# Swapping side chains in a minibinder against the exodeoxyribonuclease 7 small subunit

The target is the small subunit of exodeoxyribonuclease 7 from the Terrabacteria group.

Target sequence: MEEKKTFEHALEELEKIVKELESGSLSLEDSVKKYHKGTELAAFCSKELKRAEDVVVKLMNQNTLTDFNVVDEE

Starting binder sequence: NFEKAQRLIRRLNRIHKIITIRLVLAFLAIAGLPPKVVEKAAEELLEEAEEIKEEAEDDDDDDVVEMAEETIEIAEELLEKVRS

Predicted complex (target, then binder):
């Protein structure tokens, strides 16, 4: 939950940066700075989505093993 | 349930990717790079945006389809500019 809130904030900030760059209102220097920040946010989002995906897969595997063990042999 | 969680992750991943493509396109438009470099990069981004659109259509995710269509339009405009 807490990581999802952080992901959503990063995605919102990334979206805001994109709109600022698209507006054409920034100097080249400011655009480079915003782009760099945007790439950091994008990398963070990618990492968090991969982590979330890995958690879901792990839980699926654990649930499958639990169902198998319900047979209760040995 | 796991199916709901997986659908949410797929949707967020598509949204994240399409916004990242827009970030790169917006920067390419102002970075002053050689036209051939911009053309190659924009073509790759266009292909990725088209793939995302197709995936979103398969899942009936109209909001992501719209985002992808906007992104495709931006890429095509950049390509038209750099190809003269």
């Amino acid at each position: 939950m807490e990581e999802k809130k952080t992901f959503e904030h990063a995605l919102e900030e990334l979206e805001k940066i994109v709109k600022e760059l698209e507006s054409g209102s920034l100097s080249l220097e400011d655009s480079v700075k915003k782009y760099h920040k945007g790439t950091e946010l994008a990398a963070f989002c990618s990492k968090e989505l991969k982590r979330a995906e890995d958690v879901v897969v792990k839980l699926m595997n654990q649930n499958t093993l639990t169902d198998f063990n319900v047979v209760d042999e040995e | 349930n796991f199916e709901k969680a997986q659908r949410l992750i797929r949707r967020l991943n598509r949204i994240h990717k399409i916004i990242t493509i827009r970030l790169v396109l917006a920067f390419l438009a102002i970075a002053g790079l050689p036209p051939k470099v911009v053309e190659k990069a924009a073509e790759e981004l266009l292909e990725e945006a088209e793939e995302i659109k197709e995936e979103a259509e398969d899942d009936d995710d109209d909001d992501v389809v719209e985002m992808a269509e906007e992104t495709i339009e931006i890429a095509e405009e950049l390509l038209e500019k750099v190809r003269s």

Every structure and binding outcome here comes from prediction, and nothing has been measured.

## V24T

The V24T mutant is computed to bind about as well as the parent sequence, which stays unchanged. Binder V24, in the first helix, only grazes target Y35, and threonine does the same. The swap replaces a methyl group with a hydroxyl while keeping the branched shape, a change that so peripheral a position seems to tolerate.

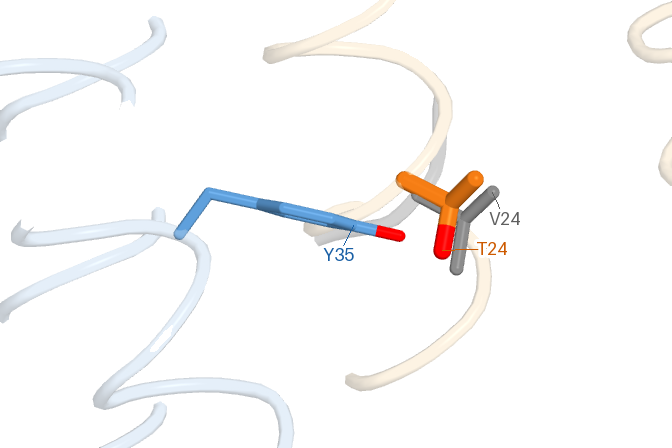
V24T beside target Y35, with the old side chain in gray, the new one in orange and target residues in blue. These views use one predicted model apiece and draw its polar contacts as dashes; the text counts only contacts that most of the models share.

## L23I

L23I is a far poorer predicted binder than the parent sequence. Binder L23, also in the first helix, lies against target V18, Y35, G38 and T39, whereas the mutant has no reliable docked structure. Isoleucine is just as large and hydrophobic as leucine, but it branches closer to the backbone. The result suggests that this site selects for shape as well as nonpolar character.

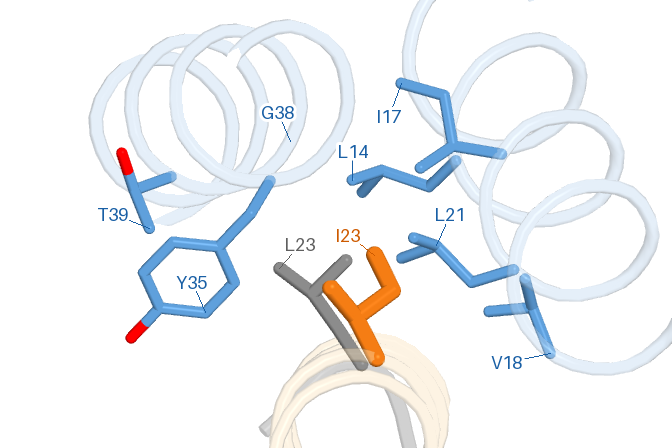
L23I among target residues including V18, Y35, G38 and T39.

## L23A

Alanine at binder position 23 underperforms badly in silico, again leaving the complex uncertain. A lone methyl group probably cannot fill the space that leucine occupies between target V18 and Y35. Target G38 has no side chain, so the binder may need to supply the bulk here.

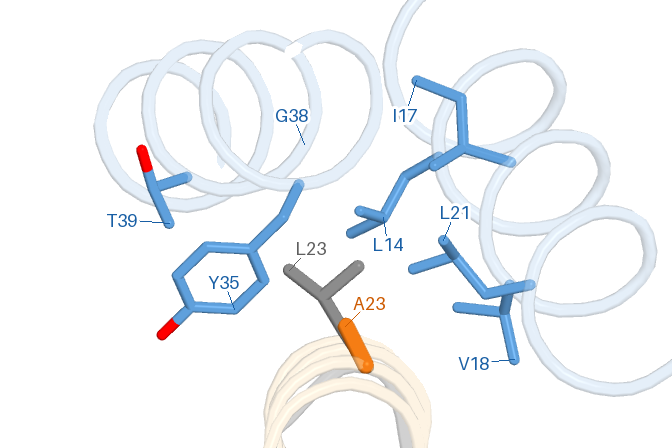
L23A laid onto the parent's pose, near target V18, Y35, G38 and T39.

## I19T

The I19T swap makes no appreciable difference to predicted binding and is not kept. Binder I19 touches target L11, L14 and E15. The smaller threonine retains L14 and E15 but loses L11, while binder L23 picks up a contact with target L14. Position 19 evidently has room for a somewhat more polar side chain.

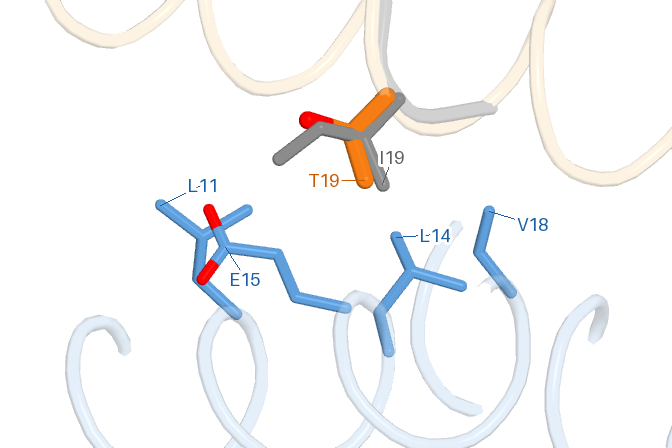
I19T with target L11, L14, E15 and V18.

## F27M

F27M is computed to be unfavorable. Both phenylalanine and methionine rest on target V32 and Y35, so the identity of the partners does not explain the decline. A flat, rigid ring may cover this patch better than a flexible chain. Elsewhere, binder Q6 reaches target M60 and binder H16 forms a hydrogen bond to the backbone of target A42, but the mutant still falls short.

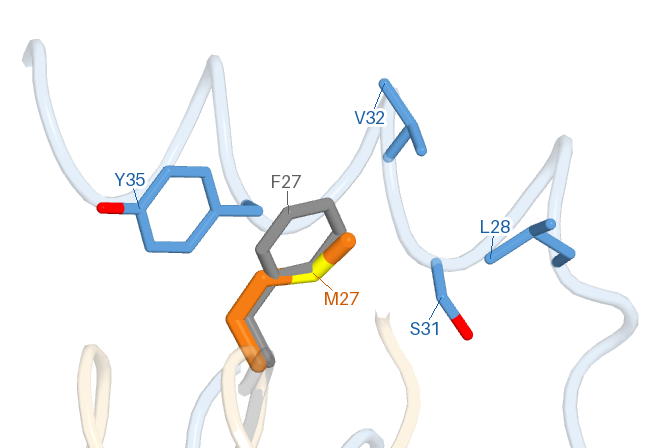
F27M near target L28, S31, V32 and Y35.

## N1S

The N1S mutant outperforms the parent sequence in silico and takes its place. Binder position 1 lies in the loop just before the first helix, and neither asparagine nor serine makes a lasting contact with the target. New contacts appear further along, between binder Q6 and target M60 and between binder L23 and target L14. Each has also appeared in mutants that bring no benefit, so the contacts leave this gain unexplained. Serine often caps the start of a helix, but so does asparagine.

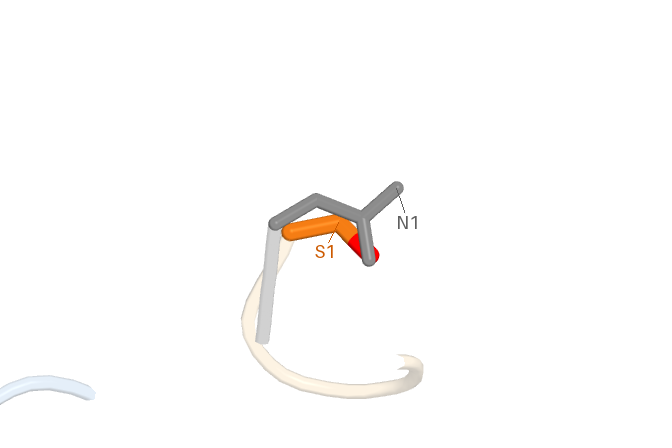
N1S, with no target residue close enough to be drawn.

## H16N

Made in the new parent sequence, H16N is computed to be neutral and is set aside. Binder H16, midway along the first helix, hydrogen bonds to the backbone of target A42 and lies against A42, C45, S46 and L49. Asparagine preserves the hydrogen bond but gives up the packing, and binder L23 loses touch with target L14. The histidine ring therefore seems to offer little net benefit.

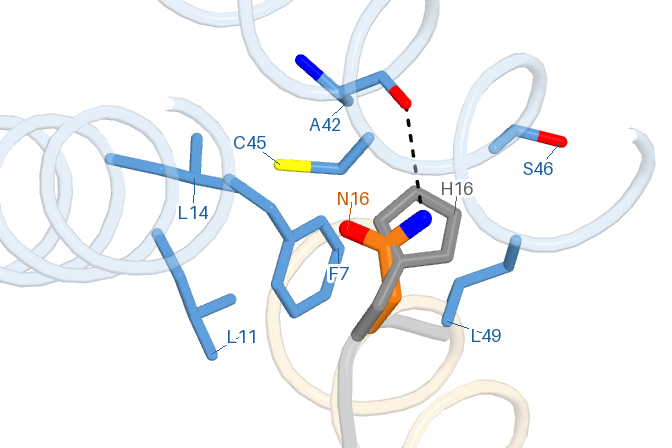
H16N among target residues including A42, C45, S46 and L49.

## A26R

A26R proves strongly unfavorable in the computation. Binder A26 sits against target L21 and E22, and with arginine no dependable binding arrangement emerges. A positive charge near a glutamate might look attractive, but a spot that alanine can reach probably offers too little room for so long a side chain.

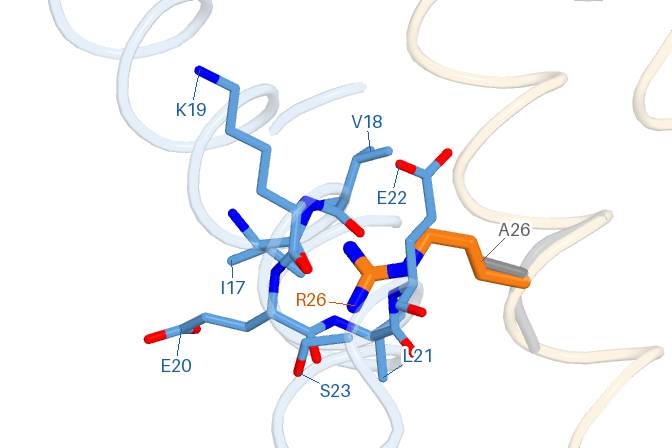
A26R laid onto the parent's pose, near target residues including V18, L21 and E22.

## F27V

With F27V, the design becomes a much poorer predicted binder. Valine keeps target Y35 but loses V32, which phenylalanine also covers. The losses spread along the helix: binder T20 leaves target A42, and binder L23 leaves target L14 and T39. As with methionine, the ring appears to be missed, and its absence here may loosen the neighboring turns.

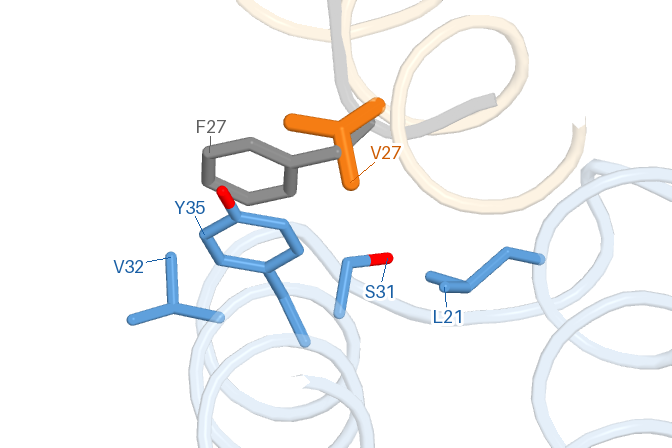
F27V with target L21, S31, V32 and Y35.

## H16F

The H16F mutant underperforms the parent sequence by a wide margin in silico. Phenylalanine retains the packing against target A42, C45, S46 and L49 and adds L11 and L14, but it cannot form the backbone hydrogen bond. Meanwhile binder L12 loses target L49, binder T20 loses target A42, and binder L23 loses target L14. The larger ring may act as a wedge, gaining contacts at its neighbors' expense.

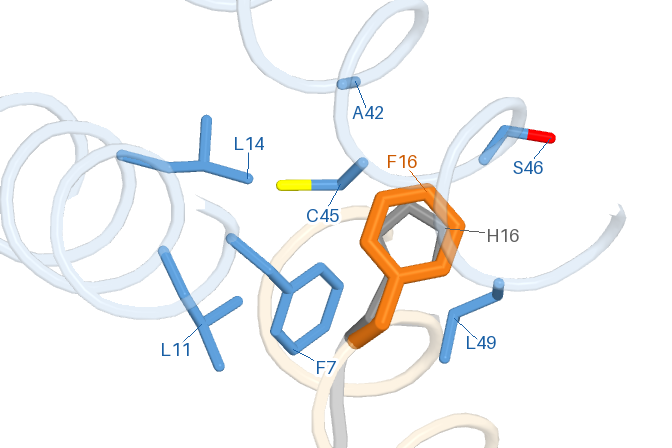
H16F among target residues including L11, L14, A42, C45, S46 and L49.

## I30K

I30K is computed to be highly unfavorable. Binder I30, toward the end of the first helix, only brushes target L21, L28 and S31, yet the lysine mutant cannot be placed on the target with confidence. Such light contacts do not readily explain so large an effect. One possibility is that a charge is poorly tolerated beside the target's leucines.

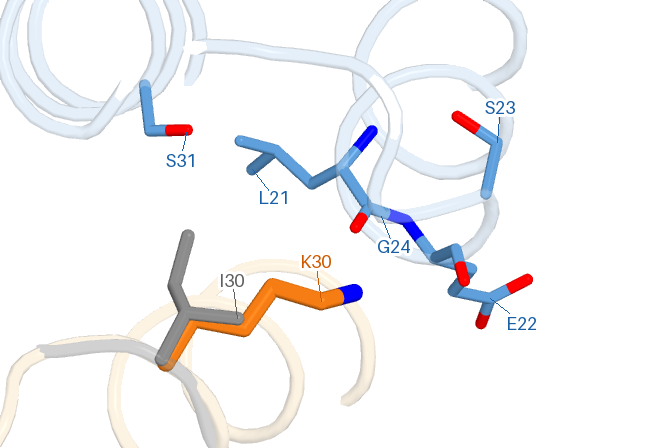
I30K laid onto the parent's pose, near target residues including L21, E22 and S31.

## F27L

Leucine at binder position 27 makes a far poorer predicted binder. The parent's packing against target V32 and Y35 gives way to an uncertain complex. Leucine is a common substitute for phenylalanine, but it lacks the broad aromatic face that this patch appears to prefer.

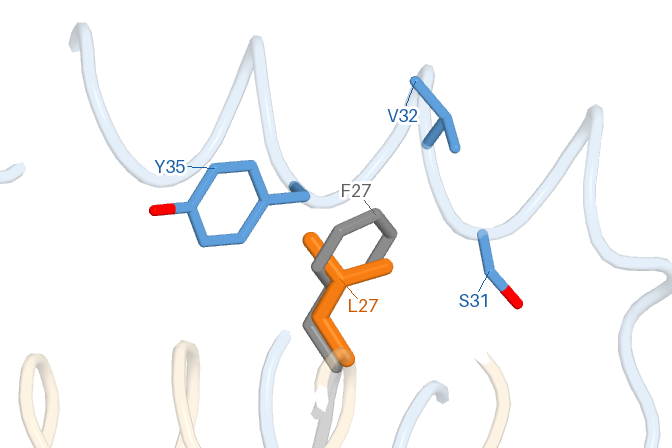
F27L with target S31, V32 and Y35.

## I9V

The I9V swap underperforms severely in silico. Binder I9, early in the first helix, touches target A52 and E53, while valine reaches only E53. The two side chains differ by a single carbon, and that extra length seems necessary to meet the small side chain of target A52.

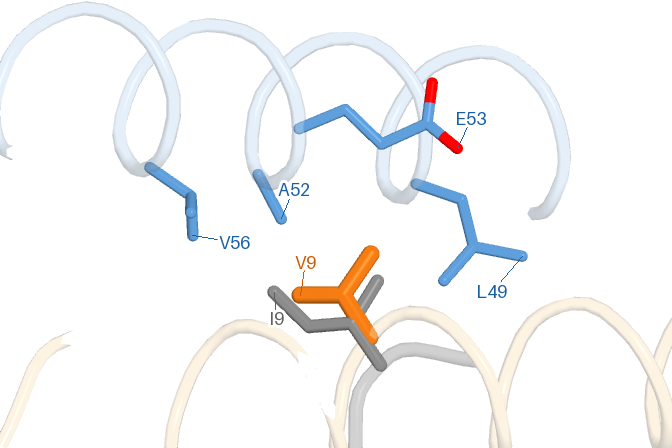
I9V with target L49, A52, E53 and V56.

## F2P

F2P leaves predicted binding essentially level, and the parent sequence stands. Binder F2 lies against target L59, M60 and N63. Proline keeps only M60, and binder Q6 loses target V56. This end of the interface thus seems less demanding than its contacts suggest. Proline is also easier to accommodate in the first turn of a helix than in the middle.

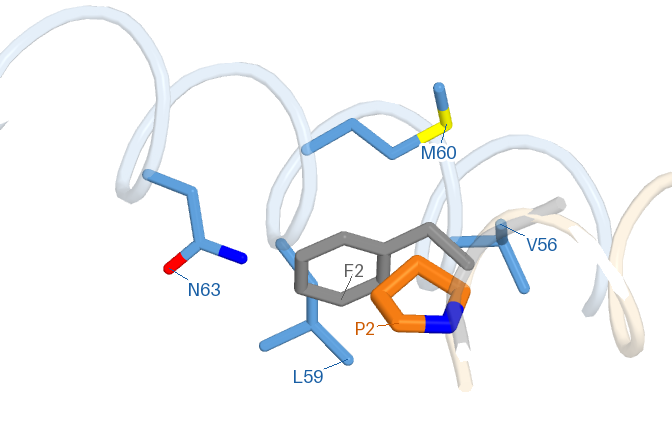
F2P with target V56, L59, M60 and N63.

## R22I

Computation rates R22I as very unfavorable. Binder R22 forms a salt bridge with target E22, which the shorter, uncharged isoleucine cannot replace, and the mutant has no well-defined position on the target. The charge pair may help hold the binder helix in register beside the hydrophobic contacts.

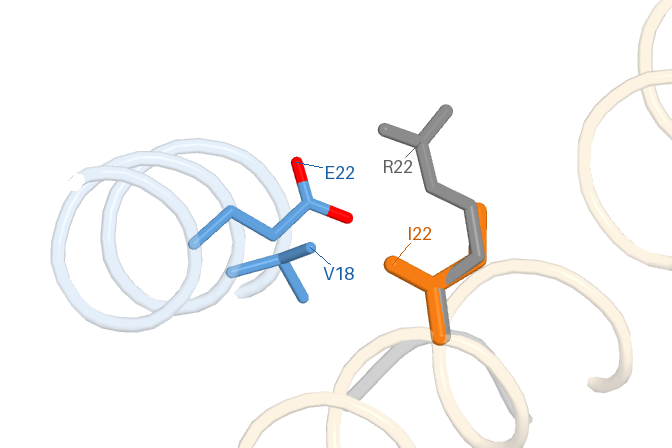
R22I laid onto the parent's pose, with target V18 and E22.

## F27I

F27I, too, is a much poorer predicted binder. The model yields no trustworthy complex once isoleucine replaces the ring that rests on target V32 and Y35. Methionine costs less than valine, leucine or isoleucine at this position, perhaps because its longer, unbranched chain comes closer to matching phenylalanine's reach.

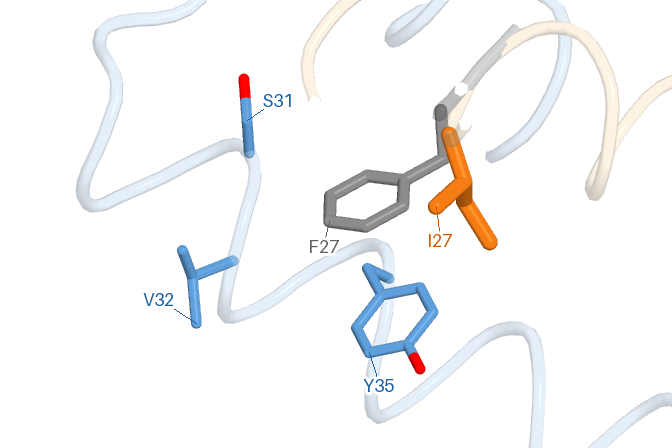
F27I with target S31, V32 and Y35.

## L23K

The L23K mutant falls far below the parent sequence in silico. In the current parent, binder L23 nestles among target L14, V18, Y35, G38 and T39, whereas lysine gives no convincing docked structure. Burying a charge in this largely nonpolar site is likely to be costly. Together with isoleucine and alanine, lysine suggests that the site needs leucine's combination of size, shape and hydrophobicity.

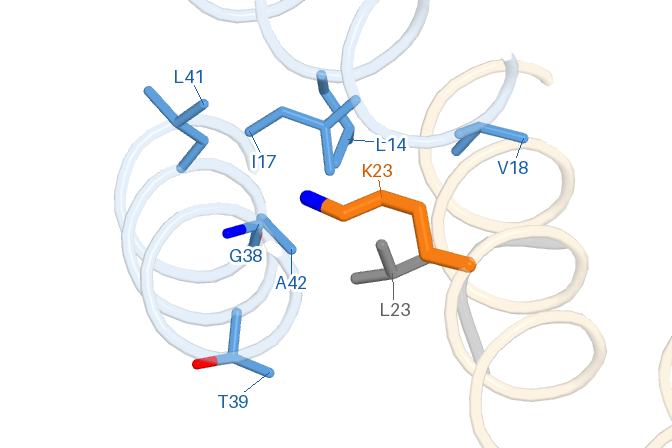
L23K laid onto the parent's pose, near target residues including L14, V18, G38 and T39.

## H16V

H16V is a better predicted binder and becomes the parent sequence. Valine gives up histidine's hydrogen bond and its packing against target A42, S46 and L49, keeping C45 and gaining F7. Binder L23 also loses target L14.

Since phenylalanine lacks the same hydrogen bond, its loss alone is unlikely to explain the poor H16F result. Size and polarity together offer a more consistent reading. Phenylalanine may be too bulky, asparagine fits but is polar, and valine provides a compact nonpolar surface against target F7 and C45.

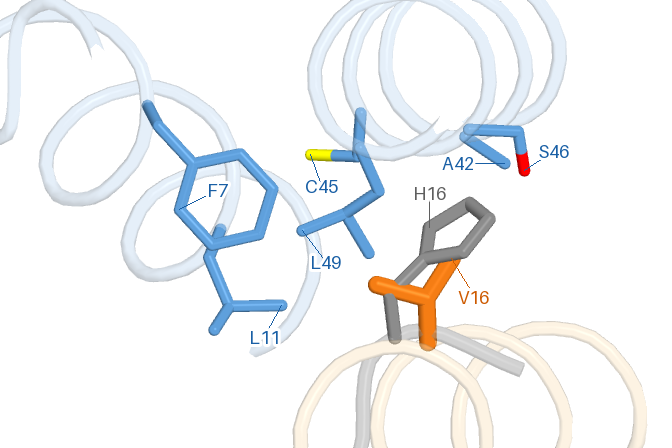
H16V among target residues including F7, A42, C45, S46 and L49.

## K4M

The K4M swap is computed to have little effect and is not retained. Neither lysine nor methionine at binder position 4, near the start of the first helix, touches the target consistently. The added hydrophobic side chain apparently finds no partner there.

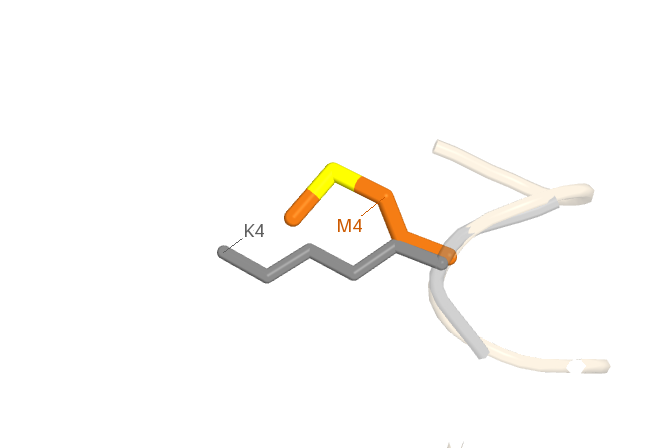
K4M, with no target residue close enough to be drawn.

## The resulting design

The best design is N1S/H16V. It is a far better predicted binder than the starting sequence, and its interface is modelled with confidence.

Final binder sequence: SFEKAQRLIRRLNRIVKIITIRLVLAFLAIAGLPPKVVEKAAEELLEEAEEIKEEAEDDDDDDVVEMAEETIEIAEELLEKVRS

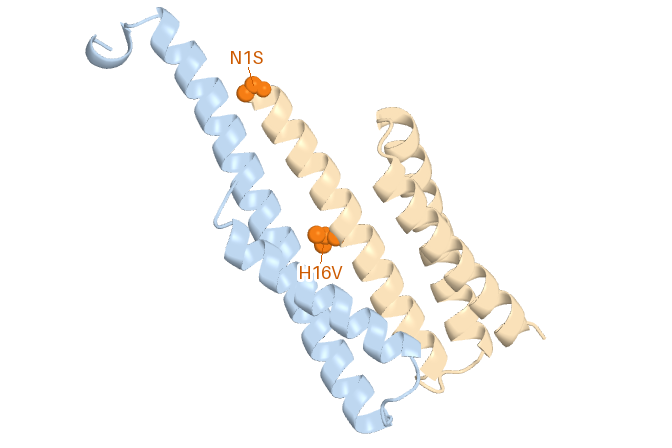
The whole final complex, with the target in pale blue, the binder in pale orange and the side chains changed by N1S/H16V as orange spheres.

## What this target wants from a binder

The predictions favor a long binder helix that lays a closely fitted, mostly hydrophobic face across the target's helices. They favor leucine at binder position 23 against target V18, Y35, G38 and T39, phenylalanine at 27 against target V32 and Y35, and isoleucine at 9 reaching target A52. Arginine at binder position 22 supplies a salt bridge to target E22. At binder position 16, a compact nonpolar valine facing target F7 and C45 does best. Serine is preferred to asparagine at binder position 1, for reasons the contacts do not reveal.

Binder L12, N13, I15 and T20 also touch the target in the final model, but their importance is untested. Binder positions 2, 4, 19 and 24 each tolerate the one swap tried.

The predictions disfavor a bulky phenylalanine at binder position 16, a long charged side chain in place of A26 or I30, and removal of the charge at 22. They also disfavor replacing binder I9, L23 or F27, even with a similar hydrophobic residue, because at these sites the exact shape appears to matter.